The target is an AbrB/MazE/SpoVT family DNA-binding domain-containing protein from Bacillus; the sequence may be one domain of it.

Target sequence: MTIIKKIDKNGQITIPKDMLRELNFKDGLFVSVYRRQHLIIIEQKVNDAVSQCVLRNGRVSVPVELRYLLKIDNFTRLEVNVCLSTQKVFIKPLLQ

Starting nanobody, numbered sequentially along the chain: EVQLVESGGGLVQAGGSLRLSCVASGISNSLEYAAWYRQPPGNERDWVATISDKGTDYADSVKGRFTVSRDNAKNTLYLQMNSLEPEDTATYYCWDQKEFIWGQGTLVTVSS

This is the structural model for those sequences.
């Protein structure tokens, strides 16, 4: 399932609750947030080499560095997908 | 091989305080990314508090009343619970996210 989202003014993206349920993501969990090529990846596996944040009310902070690298602002449309086999959320910035 | 054991639960009057402990065994870097969850009778498991080297975070329902802390030398996670209310009655579980394991839980009962 593909969902379109935007970053809010605090630099956060809200993950759709159906996707959270499919991945068994709960509030209070740490998530790792990092870039591969033009994608942002979010996963439950903790990794000290990348940014982590606490999942709260379905919201995840996207690091400023990633937003600069991918040219993401509050108006950028973001395609959100899940891959159940890898247990990851994939976020792809869309061109206007 | 890796185990989390909670203790410190019991019966307490509303307004009282209680301190829970969670001791990790069988791992050298225990509780680096850790949390407390609780399951009220007949309900789902709810988040309470989370801790790592970068700080702490709390569910809104417990913020200001509960404090999570960690003693790395003892591989122990603590939950200090103050101003307890009957709604805090639950089995409290320790969570280690790096190992993806739960403790067996400790029951807290808050009487009115």
């Amino acid at each position: 399932m593909t969902i379109i989202k935007k970053i809010d003014k605090n630099g956060q993206i809200t993950i759709p609750k159906d996707m959270l349920r499919e991945l068994n993501f709960k509030d209070g969990l740490f998530v790792s947030v990092y870039r591969r090529q033009h994608l942002i990846i979010i996963e439950q596996k903790v990794n000290d080499a990348v940014s982590q944040c606490v999942l709260r009310n379905g919201r995840v902070s996207v690091p400023v560095e990633l937003r600069y690298l991918l040219k993401i602002d509050n108006f950028t449309r973001l395609e959100v997908n899940v891959c159940l086999s890898t247990q990851k959320v994939f976020i792809k910035p869309l061109l206007q | 091989e890796v185990q989390l054991v909670e203790s410190g639960g019991g019966l307490v009057q509303a307004g009282g305080s209680l301190r829970l402990s969670c001791v990790a065994s069988g791992i050298s870097n225990s509780l680096e990314y850790a949390a407390w969850y609780r399951q009220p009778p007949g309900n789902e498991r709810d988040w309470v508090a989370t801790i790592s080297d970068k700080g702490t975070d709390y569910a809104d329902s417990v913020k200001g009343r509960f404090t999570v802390s960690r003693d790395n030398a003892k591989n122990t996670l603590y939950l200090q619970m103050n101003s307890l209310e009957p709604e805090d009655t639950a089995t409290y579980y320790c969570w280690d996210q790096k190992e993806f394991i739960w403790g067996q839980g400790t029951l807290v009962t808050v009487s009115s």

Every structure and every effect on binding described here is computed; none has been measured.

The first mutant carries A59L in CDR2 and F100V in CDR3, with the starting nanobody as the reference. It shows a large predicted loss, so the reference stays. In the reference, A59 only grazes the target's R56, while F100 packs against the target's Q44. Neither L59 nor V100 keeps a steady contact. W47 of the binder also stops packing on R56, though Y37 picks up packing on the target's K26. Valine is smaller than phenylalanine, which probably explains why Q44 is no longer reached. How much each mutation costs cannot be separated.

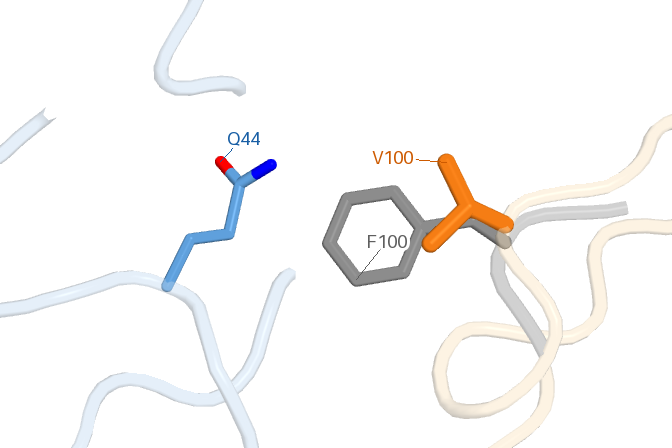
Close-up of F100V beside the target's Q44, with the old side chain gray, the new one orange and the target blue. These views use one predicted model apiece and draw its polar contacts as dashes; the text goes by what most predictions agree on, which may be fewer bonds.

The next mutant combines I51L, S52L and D57Y, all in CDR2. Predicted affinity falls by a large margin, and the reference is unchanged. Before the change, I51 lightly touches the target's F30, S52 packs on F30, and D57 forms a salt bridge with the target's R56. The mutant is not placed reliably on the target, so its new contacts cannot be read. Leucine is larger than serine and may crowd the space beside F30, but the three mutations arrive together and the loss belongs to the set.

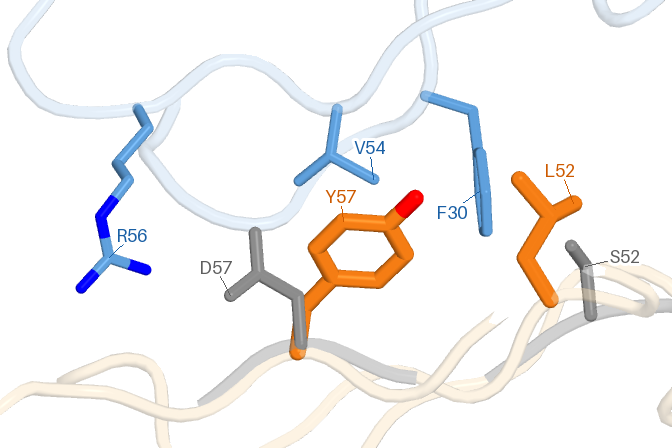
Close-up of S52L and D57Y near the target's F30, V54 and R56, with the mutant laid onto the earlier design's pose.

S52M in CDR2 and K98M in CDR3 make up the next mutant. There is a predicted loss, plain but not extreme, and the reference holds. The binder now sits differently on the target. S52 used to pack on F30 and K98 on V46; in the new pose M52 packs on T86, while M98 packs on Q37, H38 and L39 and forms a backbone H-bond to H38. Both mutations replace a polar side chain with a flexible nonpolar one, which may favor other surfaces of the target. Which of them moves the binder is not resolved.

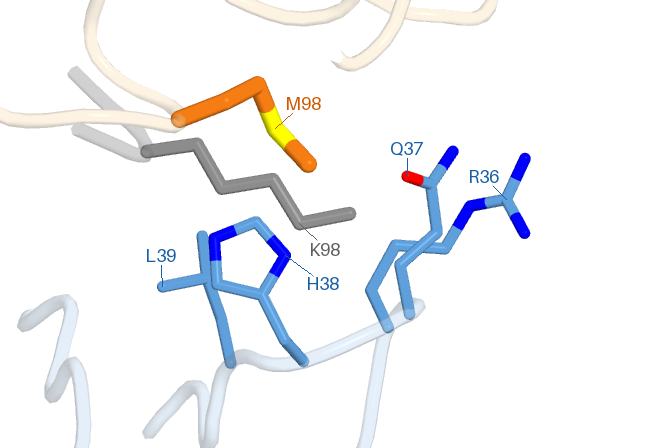
Close-up of K98M near the target's R36, Q37, H38 and L39, with the old binder laid onto the new pose.

A34I in CDR1, T50V and I51F in CDR2, and F100Y in CDR3 are tried together. The result is a large predicted loss; the reference remains the start. In that reference, A34 and I51 brush F30, T50 packs on F30 and gives a side-chain H-bond to the backbone of the target's G28, and F100 packs on Q44. The mutant's placement is too uncertain to show what replaces these contacts. One likely contributor is V50: valine has no hydroxyl, so it cannot make T50's H-bond to G28. The other three mutations could matter as well.

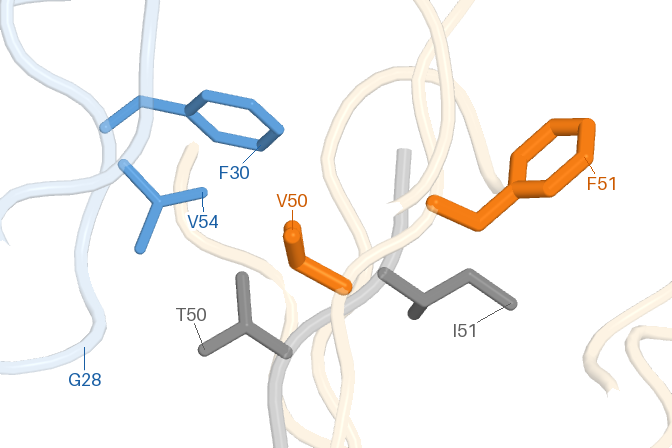
Close-up of T50V and I51F near the target's G28, F30 and V54.

Y33R in CDR1, D57N in CDR2 and F100I in CDR3 form the next mutant. Again predicted affinity falls sharply, and nothing is carried forward. Y33 starts out packed on the target's F30, V46 and Q52, with H-bonds to D48 and Q52; D57 holds its salt bridge with R56, and F100 lies against Q44. No dependable pose emerges for the mutant. Asparagine is neutral, so N57 cannot restore the salt bridge, and R33 trades an aromatic ring for a positive charge. Without readable contacts, the cause of the loss stays open.

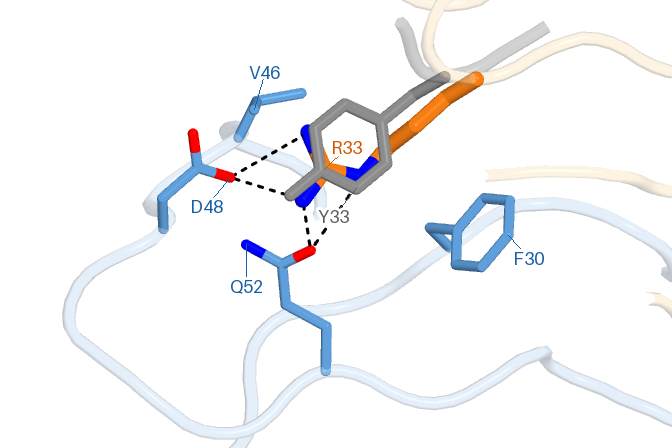
Close-up of Y33R near the target's F30, V46, D48 and Q52.

G55I and D57A, both in CDR2, come next. The mutant brings a predicted gain and becomes the new reference, so I55 and A57 are carried forward. G55 has no steady contact with the target, whereas I55 packs on F30 and V54. D57 gives up its salt bridge with R56, and the small A57 merely touches V54 and R56. The likely reading is that added nonpolar contact at F30 and V54 more than makes up for the lost charge pair, although the two mutations are not tested apart.

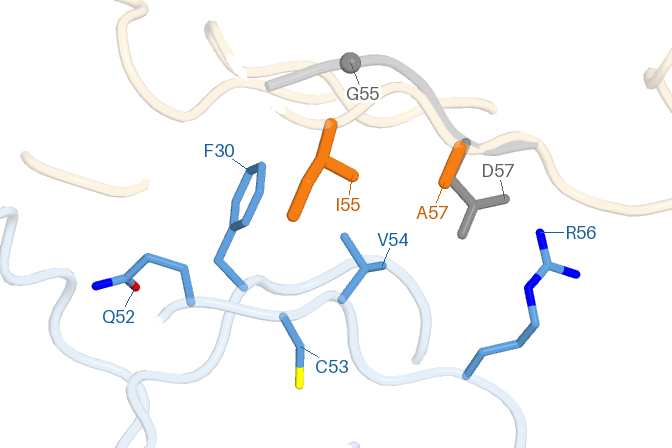
Close-up of G55I and D57A near the target's F30, Q52, C53, V54 and R56.

On this reference, I51L, I55Q and Y58D in CDR2 are joined by Q97T in CDR3. A large predicted loss follows, and the reference keeps its place. L51 touches F30 as lightly as I51 did. Q55 still packs on F30 and adds a side-chain H-bond to the backbone of the target's Q52, but it loses V54. D58 keeps the backbone H-bond to R56 and adds a salt bridge with it. At position 97, however, the glutamine's packing on L29, F30 and V46 and its H-bonds to the backbone of F30 and Q44 shrink to faint touches. Threonine is shorter, so the weakened CDR3 contact is a plausible cause, though not an isolated one.

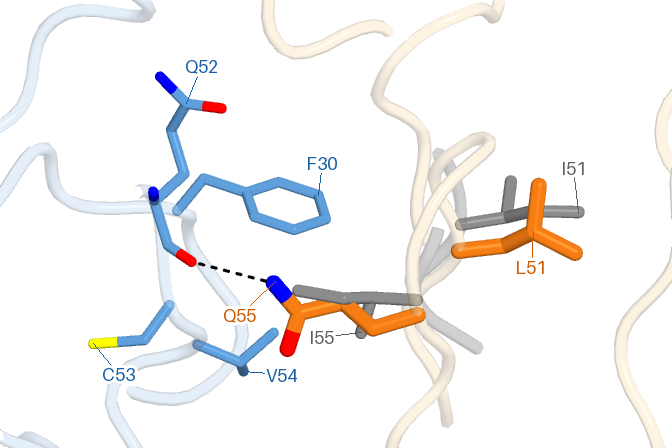
Close-up of I55Q and I51L near the target's F30, Q52, C53 and V54.

S28G and Y33F, both in CDR1, make the next mutant. Predicted affinity stays about level, and the reference is kept. Position 28 has no steady contact with the target before or after. F33 retains the packing of Y33 on F30, V46 and Q52 but lacks the hydroxyl, so the H-bond to D48 disappears. The unchanged outcome suggests that this H-bond adds little here, unless S28G quietly offsets its loss.

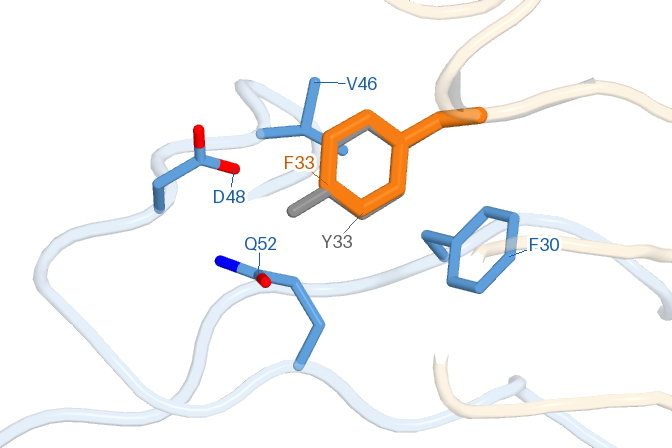
Close-up of Y33F near the target's F30, V46, D48 and Q52.

Y33K in CDR1, Y58Q in CDR2 and F100T in CDR3 follow. The change is a predicted loss, and the reference stands. K33 packs on the same three target residues as Y33 and exchanges the H-bond to D48 for a salt bridge. Q58 keeps the backbone H-bond to R56. T100 loses the packing on Q44, and the unmutated K98 lets go of V46. Lost CDR3 contact may therefore outweigh the new charge pair, but the mutations are not separated.

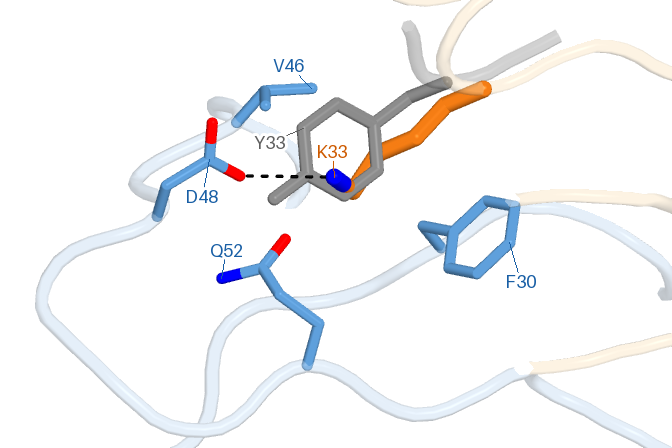
Close-up of Y33K near the target's F30, V46, D48 and Q52.

The mutant Y33L, Y58F changes one residue in CDR1 and one in CDR2. It gives a predicted loss, leaving the reference as it was. L33 still packs on F30 and V46 but no longer on Q52, and the H-bond to D48 is gone. F58 maintains the backbone H-bond to R56. Elsewhere, W47 loses packing on V54, W95 loses L29, and E32 is no longer close to the like-charged D48. Leucine is smaller than tyrosine and has no ring or hydroxyl, which probably accounts for the thinner contact at position 33.

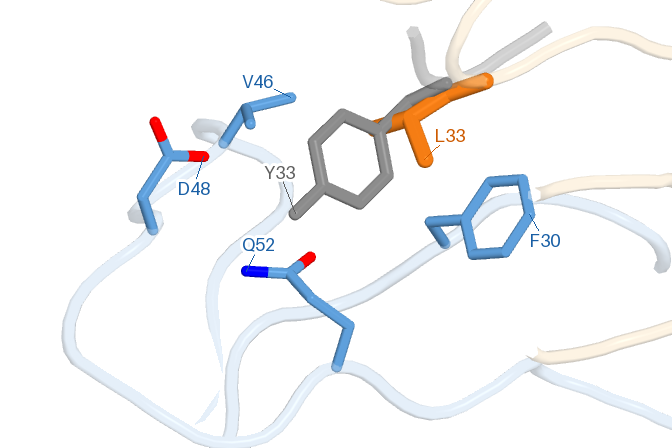
Close-up of Y33L near the target's F30, V46, D48 and Q52.

Y33F in CDR1, T50R and I55M in CDR2, and Q97L in CDR3 are combined next. The predicted loss is large, and the reference does not change. At stake are T50's H-bond to the G28 backbone, I55's packing on F30 and V54, and Q97's packing and H-bonds around F30 and Q44. The mutant has no trustworthy placement. Leucine cannot form the side-chain H-bonds of Q97, which may contribute; so may the large, charged R50. F33 alone looks a less likely culprit, given the level result it had alongside S28G.

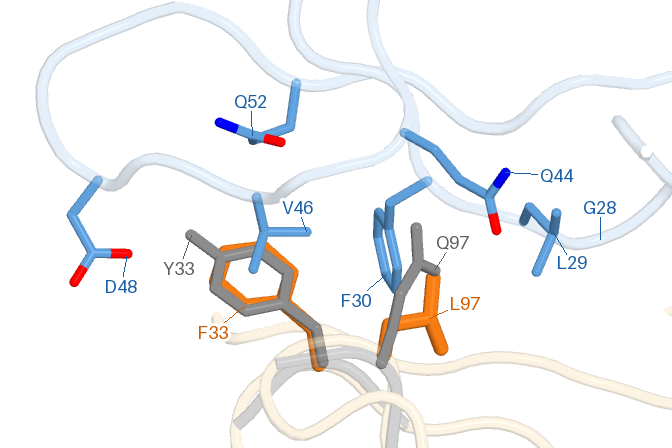
Close-up of Q97L and Y33F near the target's G28, L29, F30, Q44, V46, D48 and Q52, with the mutant laid onto the earlier design's pose.

Y33D and A34V in CDR1 are now paired with S52N in CDR2. This yields a predicted gain, and D33, V34 and N52 enter the reference. D33 gives up V46, Q52 and D48, packs on F30 and K45, and forms a salt bridge with K45. V34 grazes F30 just as A34 did. N52 keeps S52's packing on F30 and adds an H-bond to the target's Q52, while I55 now packs on Q52 and C53 too. W95 loses L29, and Q97 loses its H-bond to the Q44 backbone. A negative charge facing the positive K45 plausibly helps, but the gain belongs to all three mutations.

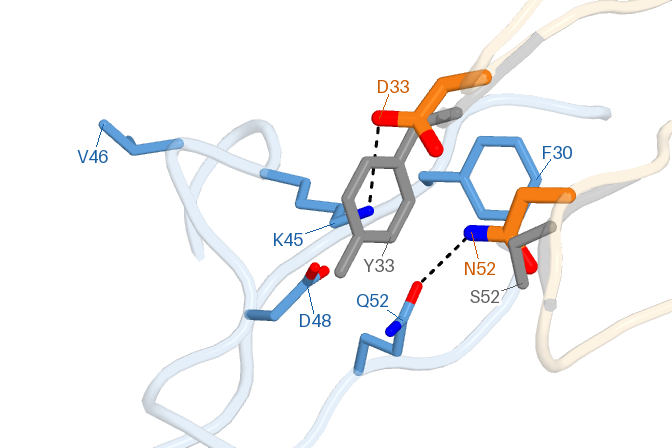
Close-up of Y33D and S52N near the target's F30, K45, V46, D48 and Q52.

E32K in CDR1 with D53P and K54R in CDR2 forms the next mutant. No real change in affinity is predicted, so none of the three is carried forward. K32 forms a salt bridge with D48, where E32 had no steady contact. P53 touches nothing steadily, like D53 before it, and R54 only skims D48 and Q52. W95 regains packing on L29, while I55 drops V54. These small exchanges may roughly cancel, but the contacts do not settle it.

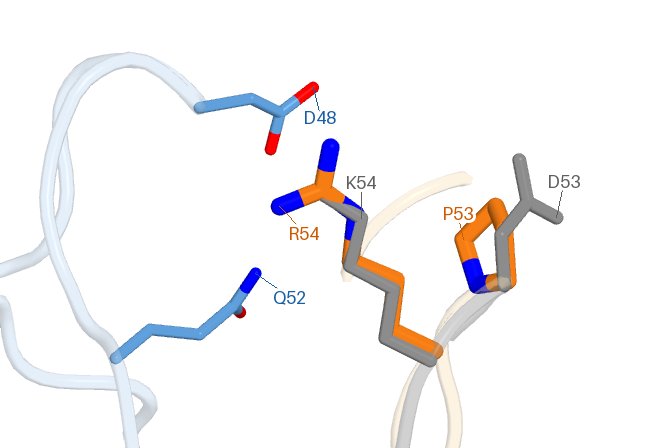
Close-up of K54R and D53P near the target's D48 and Q52.

S28G and E32K in CDR1, Y58L in CDR2 and F100N in CDR3 are introduced together. Predicted affinity rises, and all four mutations join the reference. K32 again pairs with D48, although it also sits near the like-charged K45. L58 makes a backbone H-bond to R56, where Y58 only brushed it. N100 loses F100's packing on Q44, but Q97 now packs there and W95 packs on L29; I55 drops V54. G28 remains without steady contact. Opposite charges at K32 and D48 may help, yet the same pair appeared in the preceding mutant without a gain, so it cannot be given the credit alone.

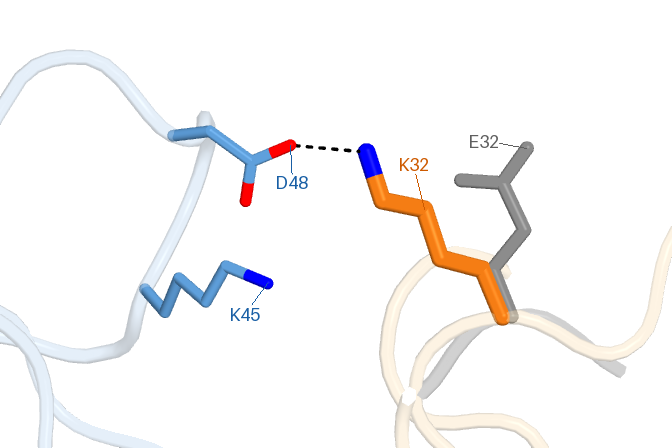
Close-up of E32K near the target's K45 and D48.

V34T in CDR1 and L58F in CDR2 are tested next. The prediction is essentially flat, and the reference retains V34 and L58. T34 touches F30 as faintly as valine did, and F58 keeps the backbone H-bond to R56. That H-bond does not use the side chain, which fits the tolerance seen here.

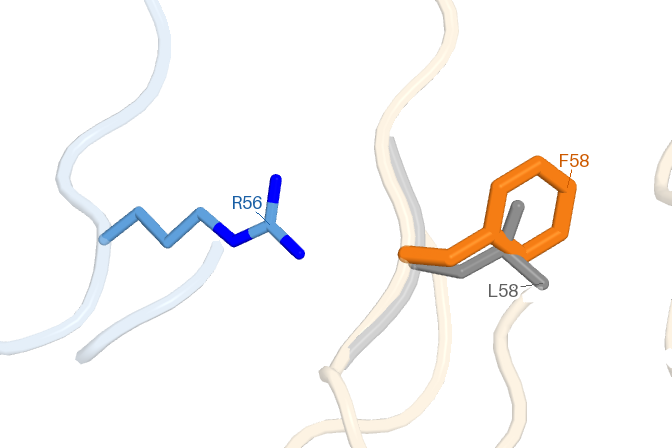
Close-up of L58F near the target's R56.

N52W and A59E in CDR2 accompany Q97I in CDR3. A large predicted loss results, and the reference is retained. Beforehand, N52 packs on F30 and H-bonds to Q52, A59 skims R56, and Q97 packs on L29, F30 and Q44 with an H-bond to the F30 backbone. The mutant cannot be placed with confidence. Tryptophan is far bulkier than asparagine, and isoleucine lacks the polar group of Q97; either could contribute, as could A59E.

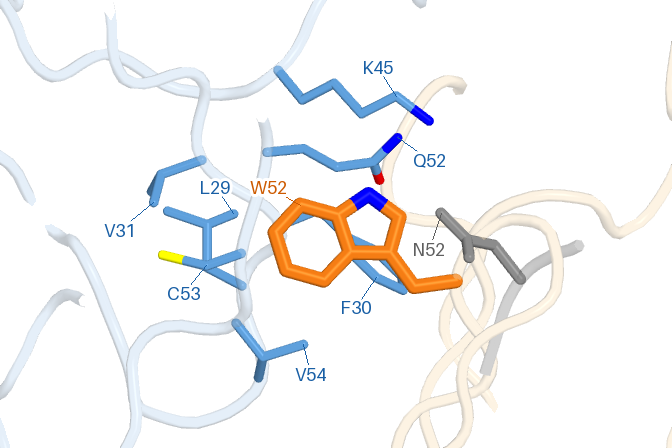
Close-up of N52W near the target's L29, F30, V31, K45, Q52, C53 and V54, with the mutant laid onto the earlier design's pose.

D33Y in CDR1, L58Y in CDR2 and E99R in CDR3 make up the next mutant. It shows a predicted loss, and the reference is not replaced. Y33 regains packing on F30, V46 and Q52 and the H-bond to D48, but the salt bridge with K45 is lost. N52 loses its H-bond to Q52, and I55 its packing there. Y58 keeps the backbone H-bond to R56, and R99 has no steady contact. Losing the charge pair with K45 is a reasonable explanation, though E99R may also play a part.

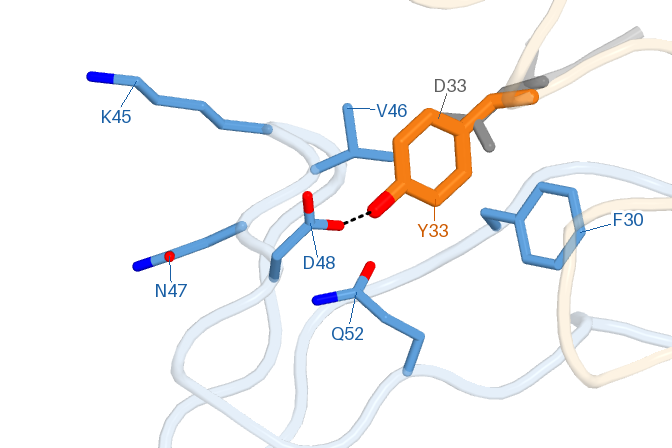
Close-up of D33Y near the target's F30, K45, V46, N47, D48 and Q52.

The best design overall is therefore the reference that gained S28G, E32K, Y58L and F100N, on top of G55I, D57A, Y33D, A34V and S52N. Its predicted gain over the start is large.

Best design: EVQLVESGGGLVQAGGSLRLSCVASGIGNSLKDVAWYRQPPGNERDWVATINDKITALADSVKGRFTVSRDNAKNTLYLQMNSLEPEDTATYYCWDQKENIWGQGTLVTVSS

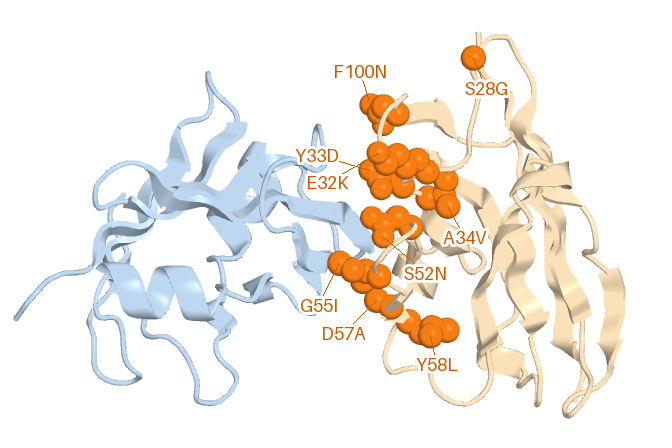
The whole final complex, with the target pale blue, the binder pale orange and the side chains that differ from the start as orange spheres.

The predictions favor a binder that covers the target's F30 with closely fitted CDR2 and CDR3 side chains and answers the charges around it. At position 55, isoleucine suits the nonpolar surface at F30; glutamine and methionine there appear only in losing combinations. Position 52 favors a small polar residue such as asparagine, while leucine, methionine and tryptophan all accompany losses. T50, with its H-bond to the G28 backbone, is best kept, since valine and arginine both come with large losses.

In CDR3, Q97 looks like an anchor: it packs around F30 and H-bonds to its backbone, and threonine, leucine and isoleucine all occur in large losses, though never alone. F100 seems replaceable, since asparagine is part of a gain, but valine, isoleucine, threonine and tyrosine are not supported.

For charge, aspartate at 33 is favored opposite K45, and lysine at 32 is acceptable opposite D48. A positive charge at 33 fares poorly in the combinations tried. A salt bridge from position 57 to R56 is not essential, as D57A belongs to a gain, and the framework's D60 still pairs with R56 in the final design. Position 58 tolerates leucine or phenylalanine, because its H-bond to R56 comes from the backbone. Position 59 is best left as alanine: leucine and glutamate both appear in large losses, with their own share unresolved.